Our target was a DUF2442 domain-containing protein from bacteria; the name marks it as a domain of unknown function. The sequence we worked with may be just one domain of it.

Target sequence: MFYKVRDVKPCSNYELLVSFMNGETKLYAVAPLFRKWKPFEMLQSTKGLFEQVKVDAGGYGISWNDEIDLSCNELYHNGVPAR

The binder was a nanobody, a single antibody domain that reaches its target mainly through three loops. I number its residues sequentially along the chain.

Starting nanobody: QVQLQESGGGLVQAGGSLTLSCAVSGLPFPTYKMGWFRQAPGKEREFVAAIKWDGDTTYYTDSVKGRFTISRDNAKNTVFLQMNSLKPEDTAVYYCAALDKPFSSGVFYPEYYPYWGQGTQVTVSS

Predicted starting complex, target first:
Amino acid sequence: MFYKVRDVKPCSNYELLVSFMNGETKLYAVAPLFRKWKPFEMLQSTKGLFEQVKVDAGGYGISWNDEIDLSCNELYHNGVPAR
Amino acid sequence: QVQLQESGGGLVQAGGSLTLSCAVSGLPFPTYKMGWFRQAPGKEREFVAAIKWDGDTTYYTDSVKGRFTISRDNAKNTVFLQMNSLKPEDTAVYYCAALDKPFSSGVFYPEYYPYWGQGTQVTVSS
Repeated sequence: MFYKVRDVKPCSNYELLVSFMNGETKLYAVAPLFRKWKPFEMLQSTKGLFEQVKVDAGGYGISWNDEIDLSCNELYHNGVPAR
Repeated sequence: QVQLQESGGGLVQAGGSLTLSCAVSGLPFPTYKMGWFRQAPGKEREFVAAIKWDGDTTYYTDSVKGRFTISRDNAKNTVFLQMNSLKPEDTAVYYCAALDKPFSSGVFYPEYYPYWGQGTQVTVSS
């Protein structure tokens, strides 16, 4: 089963506010990924890049560019509920 | 259990065309990047093409660019490789593979792919 993304908003401290097609909203922390996946360090080092995140076609994930992305299931399972 | 099954291989004359298919089961297919690799006798497995879950972001090795087209159908859990203008040097076993890493530079390297098909033979005669 997969949880399609409806919308993504970049927030302070490298957090994402993620809205899903099922009506749920979650906060996802990107900062832990900086030490896990080397390409994610660009989100800190490149001015404005973090804020360029968009939902991929079909809602199957989000992307900052052609190199850095997250799947909808990663966002759903490792996000925390938001109000 | 995860299964990737290639089909569509065969013998074709140079200049001809083939379409490879890969049916995927046992994983949430629309959240995977999909790749095609090939291995000729006595050579290492090499990257051919990859496609991201959006169906639009594609990657090709230089020697197939303009001749091969990767596509996917997320409703049918299937990835395709349309091979046109085939050359004898395209002769190889072709493998599909599925990738779950969150960065696209991983699509080029077979060691990042946790799931593989069994391969289908493509033979291009001169």

Everything here, structures and outcomes alike, came from computation; nothing was measured at the bench.

The site on the target mixed two characters. Phe2, Trp37, Phe40 and Tyr60 offered aromatic surface, while Asp56, Asp66, Glu67 and Asp69 made it acidic. In the starting model, the binder's first loop placed Pro30 on Phe2 and Tyr60, and Lys33 in a salt bridge with Asp69. From the second loop, Lys52 also paired with Asp69, and Trp53 covered a broad patch around Tyr60. The third loop ran from Lys101 to Ser105, past Trp37 and along to Glu67.

The first step put glycine in place of Ser105, in the third loop. Computed binding went down sharply. Ser105 had hydrogen-bonded to the target's Glu67 through both its side chain and its backbone, and glycine kept only a faint contact there. Glycine has no side chain to offer, which probably explains part of the loss. The starting design stayed the best design so far.

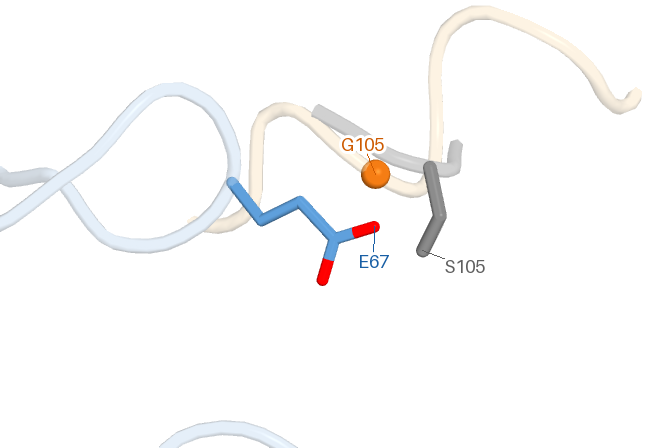
Glycine in place of the binder's Ser105, near the target's Glu67; old side chain gray, new one orange, target blue. Only one of the repeated predictions is pictured each time, with dashes for its possible hydrogen bonds; a bond that most other predictions lack is treated as absent in the text.

Next came arginine in place of Phe103, also in the third loop. The change was predicted to be very harmful. Phe103 had rested against the target's Trp37 and Pro39, and the model gave no trustworthy placement for arginine. A charged side chain was likely a poor substitute in that nonpolar spot. The best design so far was unchanged.

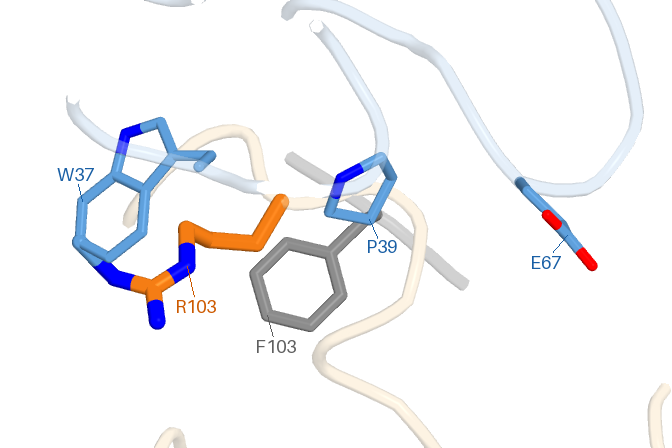
Arginine in place of the binder's Phe103, with the target's Trp37, Pro39 and Glu67.

The third step made two changes side by side: phenylalanine in place of Ser104 and glutamate in place of Ser105. The pair ranked far lower. Both serines had hydrogen-bonded with Glu67, and Ser104 also reached the backbone of Asp66. Glutamate would bring negative charge towards an acidic stretch, a plausible problem, but the pair was not separated and its modelled position was unreliable. We kept the starting design.

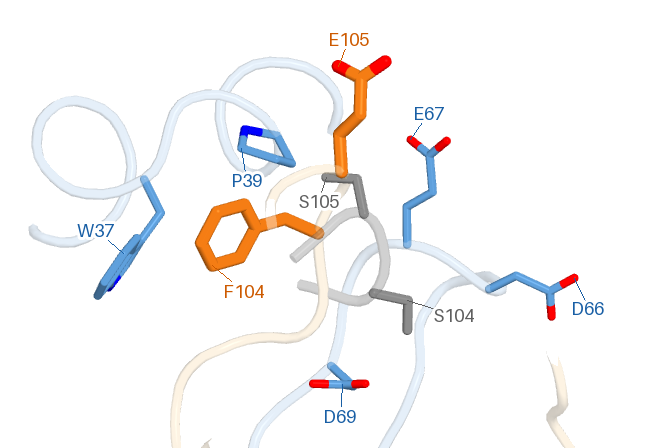
Phenylalanine in place of Ser104 and glutamate in place of Ser105, with the target's Trp37, Pro39, Asp66, Glu67 and Asp69.

Step four put aspartate in place of Pro102 and isoleucine in place of Phe103. The modelled interaction got much weaker. Pro102 had touched Trp37 and Phe40 while its backbone bonded with that of Asp69. An aspartate near Asp69 may have been repelled, though the model was unsure of the new arrangement and we can't divide the blame. The pair was dropped.

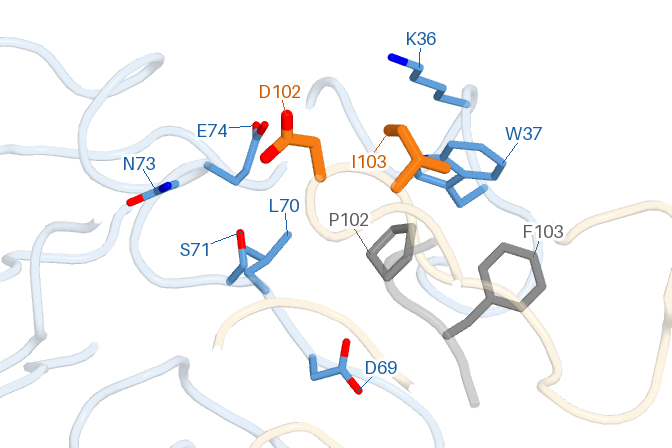
Aspartate in place of Pro102 and isoleucine in place of Phe103, laid onto the earlier pose, with target residues including Trp37, Asp69 and Leu70.

In the fifth step, methionine took the place of Pro102 and glutamine that of Ser105. This variant was predicted to bind far more weakly. It put at risk both proline's contacts with Trp37 and Phe40 and serine's hydrogen bonds to Glu67. With no dependable pose, the contacts don't say which mattered more. The best design so far stood.

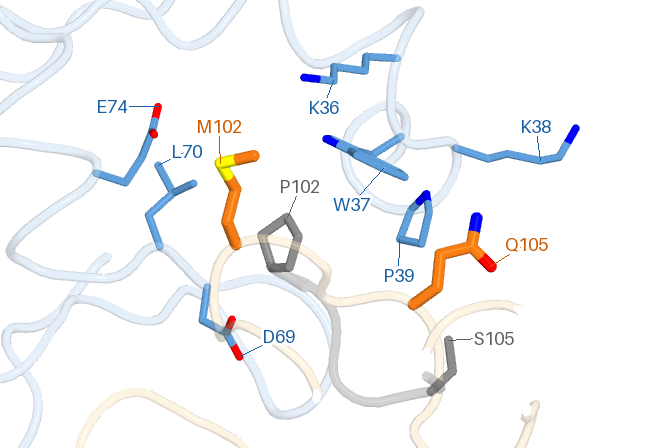
Methionine in place of Pro102 and glutamine in place of Ser105, with target residues including Trp37, Pro39 and Asp69.

Step six returned to one position, with lysine in place of Ser105. It ranked far lower. Lysine did form a salt bridge with Glu67, but serine's two hydrogen bonds to that residue disappeared, as did the backbone bond between Pro102 and Asp69. The new charge pair apparently did not repay those losses. The change was not kept.

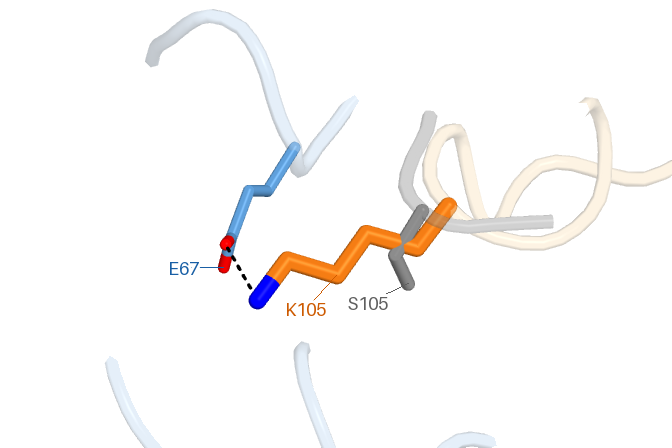
Lysine in place of the binder's Ser105, beside the target's Glu67.

The seventh step brought in two tryptophans, one in place of Pro30 in the first loop and one in place of Lys101 in the third. Together they were predicted to be very harmful. Pro30 had sat on Phe2 and Tyr60, and Lys101 on Trp37. Two much larger side chains may have been hard to fit, but neither was placed with confidence. The starting design remained in front.

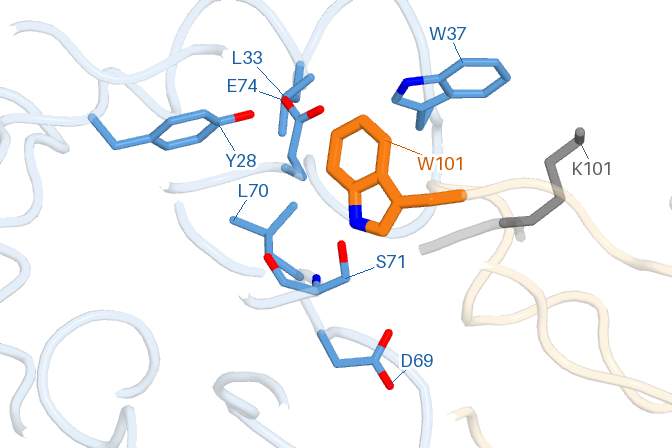
Tryptophan in place of the binder's Lys101, with target residues including Trp37, Asp69 and Leu70.

Step eight put arginine in place of Thr31, in the first loop. Computed binding fell a long way. Threonine had made only light contact with Phe2, Tyr60, Ser71, Cys72 and Asn73. Arginine is much bulkier and may not have fitted there, but its position was too uncertain to show why. Thr31 stayed.

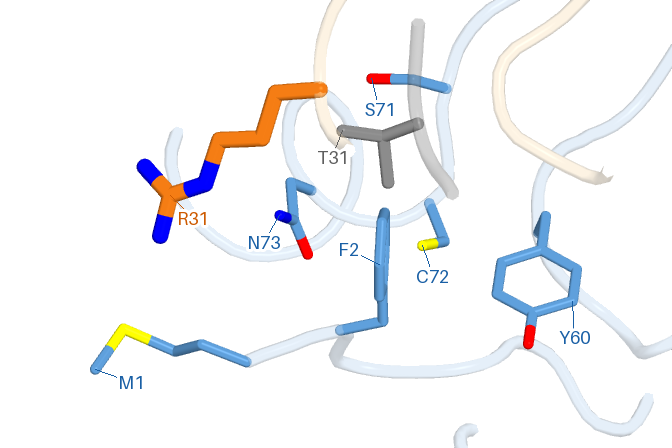
Arginine in place of the binder's Thr31, with target residues including Phe2, Tyr60 and Ser71.

For step nine, leucine went in place of Asp54, in the second loop. The modelled interaction got weaker, though less drastically than in the steps before. Asp54 had lain near Asp56 and Ala57 without much contact, and leucine nestled against Ala57 and Tyr60. Yet Trp53 lost its hydrogen bond to Asp56, and Ser105 lost both of its bonds to Glu67. The gain in nonpolar contact seemingly didn't cover those polar losses. Aspartate was retained.

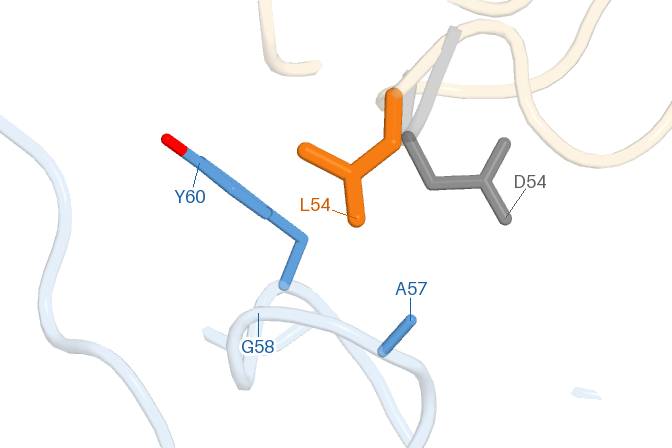
Leucine in place of the binder's Asp54, the old binder laid onto the new pose, with the target's Ala57, Gly58 and Tyr60.

The tenth step combined tyrosine in place of Asp54 with phenylalanine in place of Ser105. The pair ranked lower, by a plain margin rather than a huge one. Tyrosine lay against Ala57 and Tyr60; phenylalanine reached Pro39 and kept a backbone bond with Glu67. Against that, serine's side-chain bond to Glu67 was gone, along with Pro102's backbone bond to Asp69. Lost polar contacts probably outweighed the new surface, but the two changes can't be judged apart. Neither was carried on.

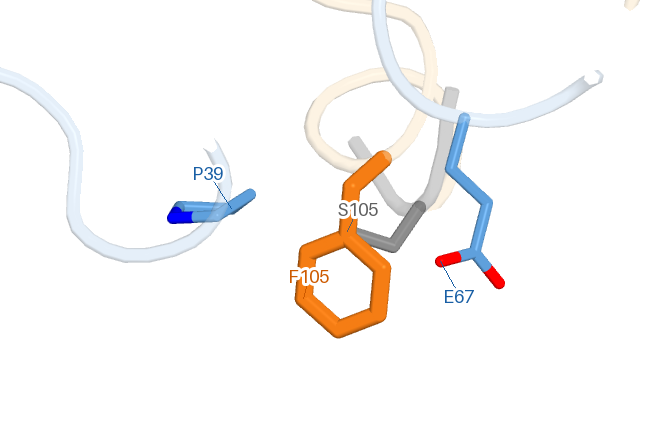
Phenylalanine in place of the binder's Ser105, with the target's Pro39 and Glu67.

Step eleven set leucine in place of Pro102 and threonine in place of Ser104. The variant was predicted to bind far more weakly. Threonine, like serine, carries a hydroxyl, and leucine, like proline, is nonpolar, so similar chemistry was not enough. The model's placement was too doubtful to explain why. We stayed with the starting design.

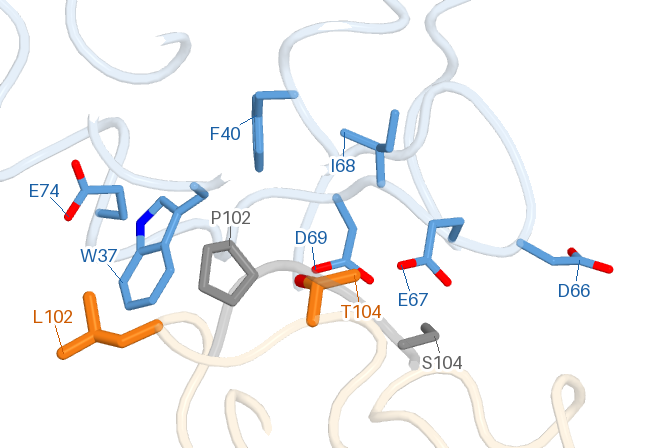
Leucine in place of Pro102 and threonine in place of Ser104, laid onto the earlier pose, with target residues including Trp37, Phe40, Glu67 and Asp69.

Step twelve paired glutamate in place of Thr31 with leucine in place of Trp53. This was predicted to be very harmful. Trp53 had spread over Asp56, Tyr60, Gly61, Asp69, Leu70 and Ser71, with a hydrogen bond to Asp56. Leucine is smaller and cannot make that bond with its side chain, a likely handicap, but the pair hides each change's share. Both were set aside.

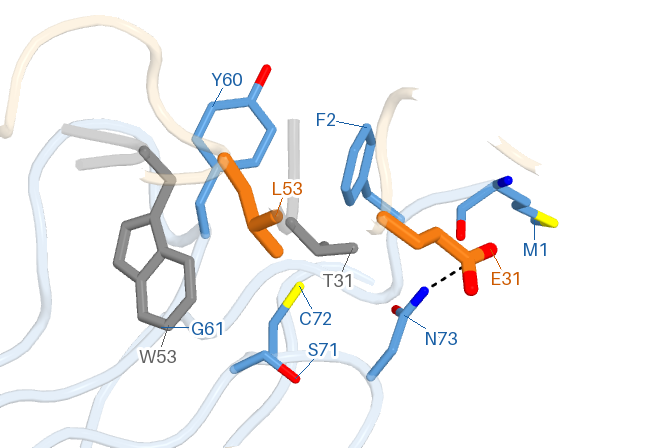
Glutamate in place of Thr31 and leucine in place of Trp53, with target residues including Phe2, Tyr60 and Ser71.

The thirteenth step put glycine in place of Pro30. Computed binding went down by a large amount. Proline's contact with Phe2 and Tyr60 shrank to almost nothing, and Thr31 settling on Ser71 did not make up for it. The missing nonpolar side chain is the simplest explanation. Pro30 stayed in the best design so far.

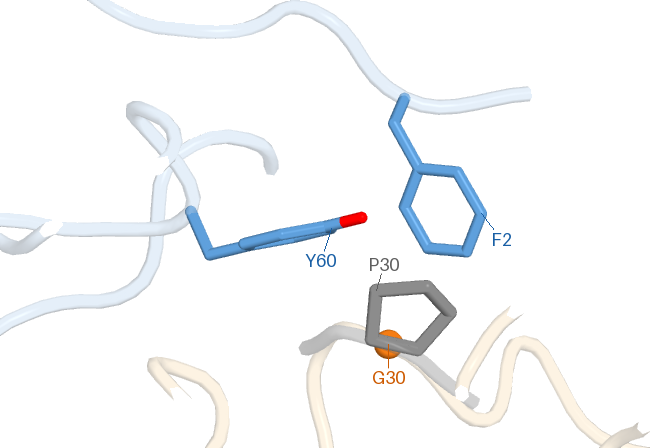
Glycine in place of the binder's Pro30, with the target's Phe2 and Tyr60.

Step fourteen put threonine in place of Lys101 and phenylalanine in place of Ser105. The pair ranked far lower. Lys101 had lain along Trp37, and Ser105 had bonded to Glu67. Phenylalanine's side chain can't hydrogen-bond as serine's does, which may have counted, but no reliable pose showed what replaced the old contacts. The starting design was kept.

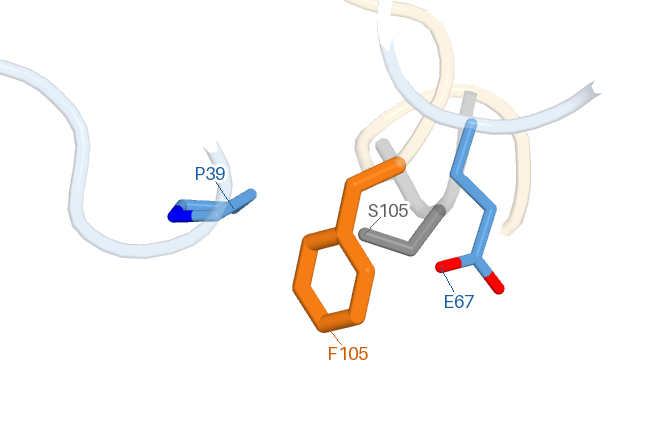
Phenylalanine in place of the binder's Ser105, with the target's Pro39 and Glu67.

For step fifteen, isoleucine went in place of Lys101. The change was predicted to be helpful, by a clear margin. The contact list looked the same before and after: each side chain rested on Trp37. Isoleucine is nonpolar and carries no charge, so it may simply suit that aromatic neighbour better. It became part of the best design so far.

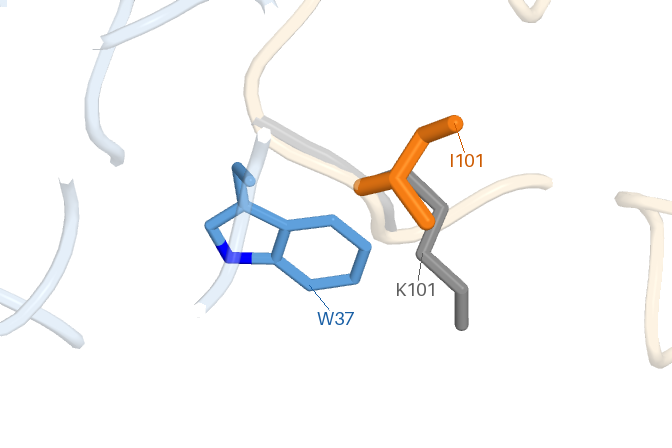
Isoleucine in place of the binder's Lys101, against the target's Trp37.

Working from that design, step sixteen put alanine in place of Phe103. The modelled interaction got much weaker. Phenylalanine had covered Trp37, Pro39 and Glu67; alanine touched Pro39 and Phe40 but not Trp37. Backbone bonds from Pro102 to Asp69 and from Ser105 to Glu67 also went missing. Alanine was probably too small to fill the space. The design with Ile101 held its place.

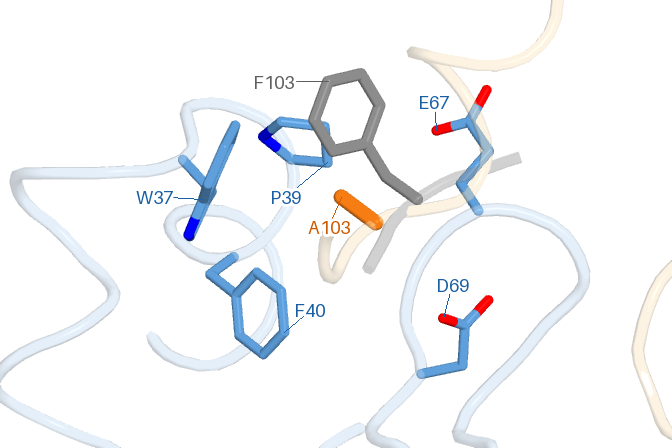
Alanine in place of the binder's Phe103, with target residues including Trp37, Pro39, Phe40 and Glu67.

Step seventeen placed methionine in place of Pro30 and asparagine in place of Ser105. The pair was predicted to bind far more weakly. Methionine is nonpolar and asparagine can hydrogen-bond, so general character alone does not account for the result. The uncertain model offers no clear reason either. Nothing was carried forward.

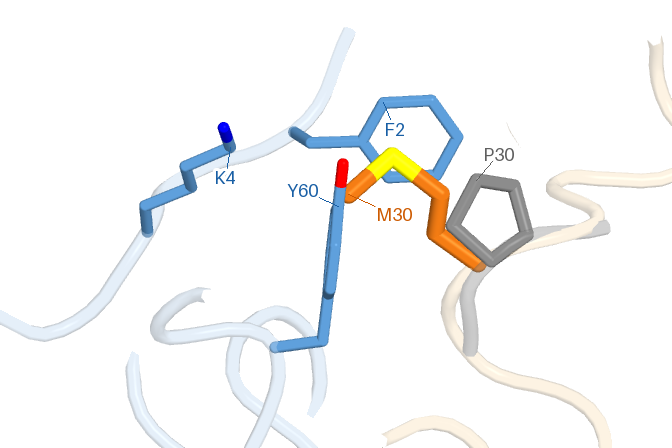
Methionine in place of the binder's Pro30, laid onto the earlier pose, with the target's Phe2, Lys4 and Tyr60.

In step eighteen, isoleucine took the place of Phe103 and phenylalanine that of Ser104. The pair ranked higher, again by a clear margin. Ile103 kept Trp37 and Pro39 and added Phe40, while Phe104 held Glu67 through backbone bonds and side-chain packing. Side-chain bonds from Ser104 and Tyr59 to the backbone of Asp66 were lost. The extra nonpolar contact may have outweighed them, but the credit belongs to the pair. Both changes joined the best design so far.

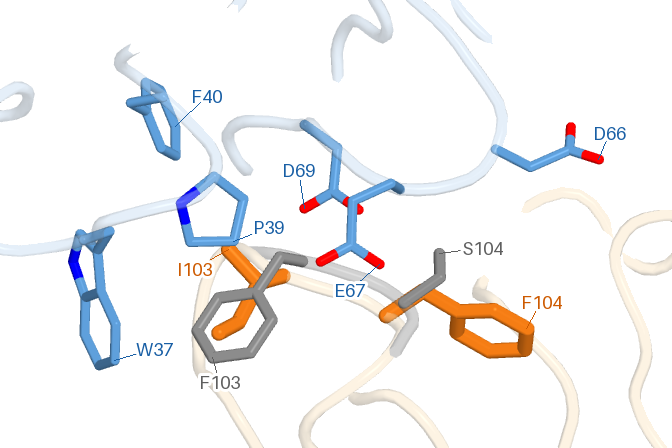
Isoleucine in place of Phe103 and phenylalanine in place of Ser104, with target residues including Trp37, Phe40, Asp66 and Glu67.

That closed the series, and this design was the overall best. It carried Ile101, Ile103 and Phe104, and was predicted to bind far more tightly than the start.

Final nanobody: QVQLQESGGGLVQAGGSLTLSCAVSGLPFPTYKMGWFRQAPGKEREFVAAIKWDGDTTYYTDSVKGRFTISRDNAKNTVFLQMNSLKPEDTAVYYCAALDIPIFSGVFYPEYYPYWGQGTQVTVSS

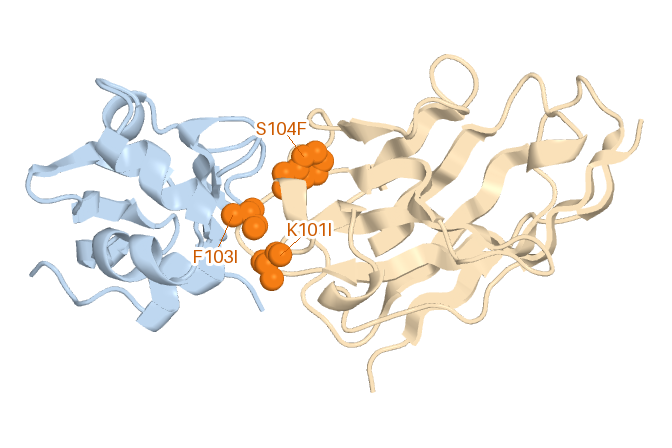
The whole final complex, target pale blue and binder pale orange, with the changed side chains at 101, 103 and 104 as orange spheres.

So what does this target want from a binder? The predictions favor a nonpolar side chain at 101 against Trp37, and isoleucine is the one supported on its own. At 103 they favor a side chain large enough to cover Trp37 and Pro39: arginine and alanine both fell far behind, and isoleucine did well only alongside Phe104. Phe104 likewise failed beside Glu105, so its value depends on company.

Ser105 is best left alone. Every replacement lowered the prediction, and glycine and lysine did so by themselves. Pro30 deserves similar care, since glycine alone cost a great deal. Pro102 and Trp53 look worth keeping too, though they were only changed in pairs. Lys33 and Lys52 suit acidic Asp69 in the model, but were never tested.

As for what to avoid, the predictions speak against arginine at 31 and leucine at 54. They also caution against trading Ser105's hydrogen bonds for a single new attraction to Glu67. Extra negative charge near the acidic residues is a sensible worry, but here it was only tried in combination.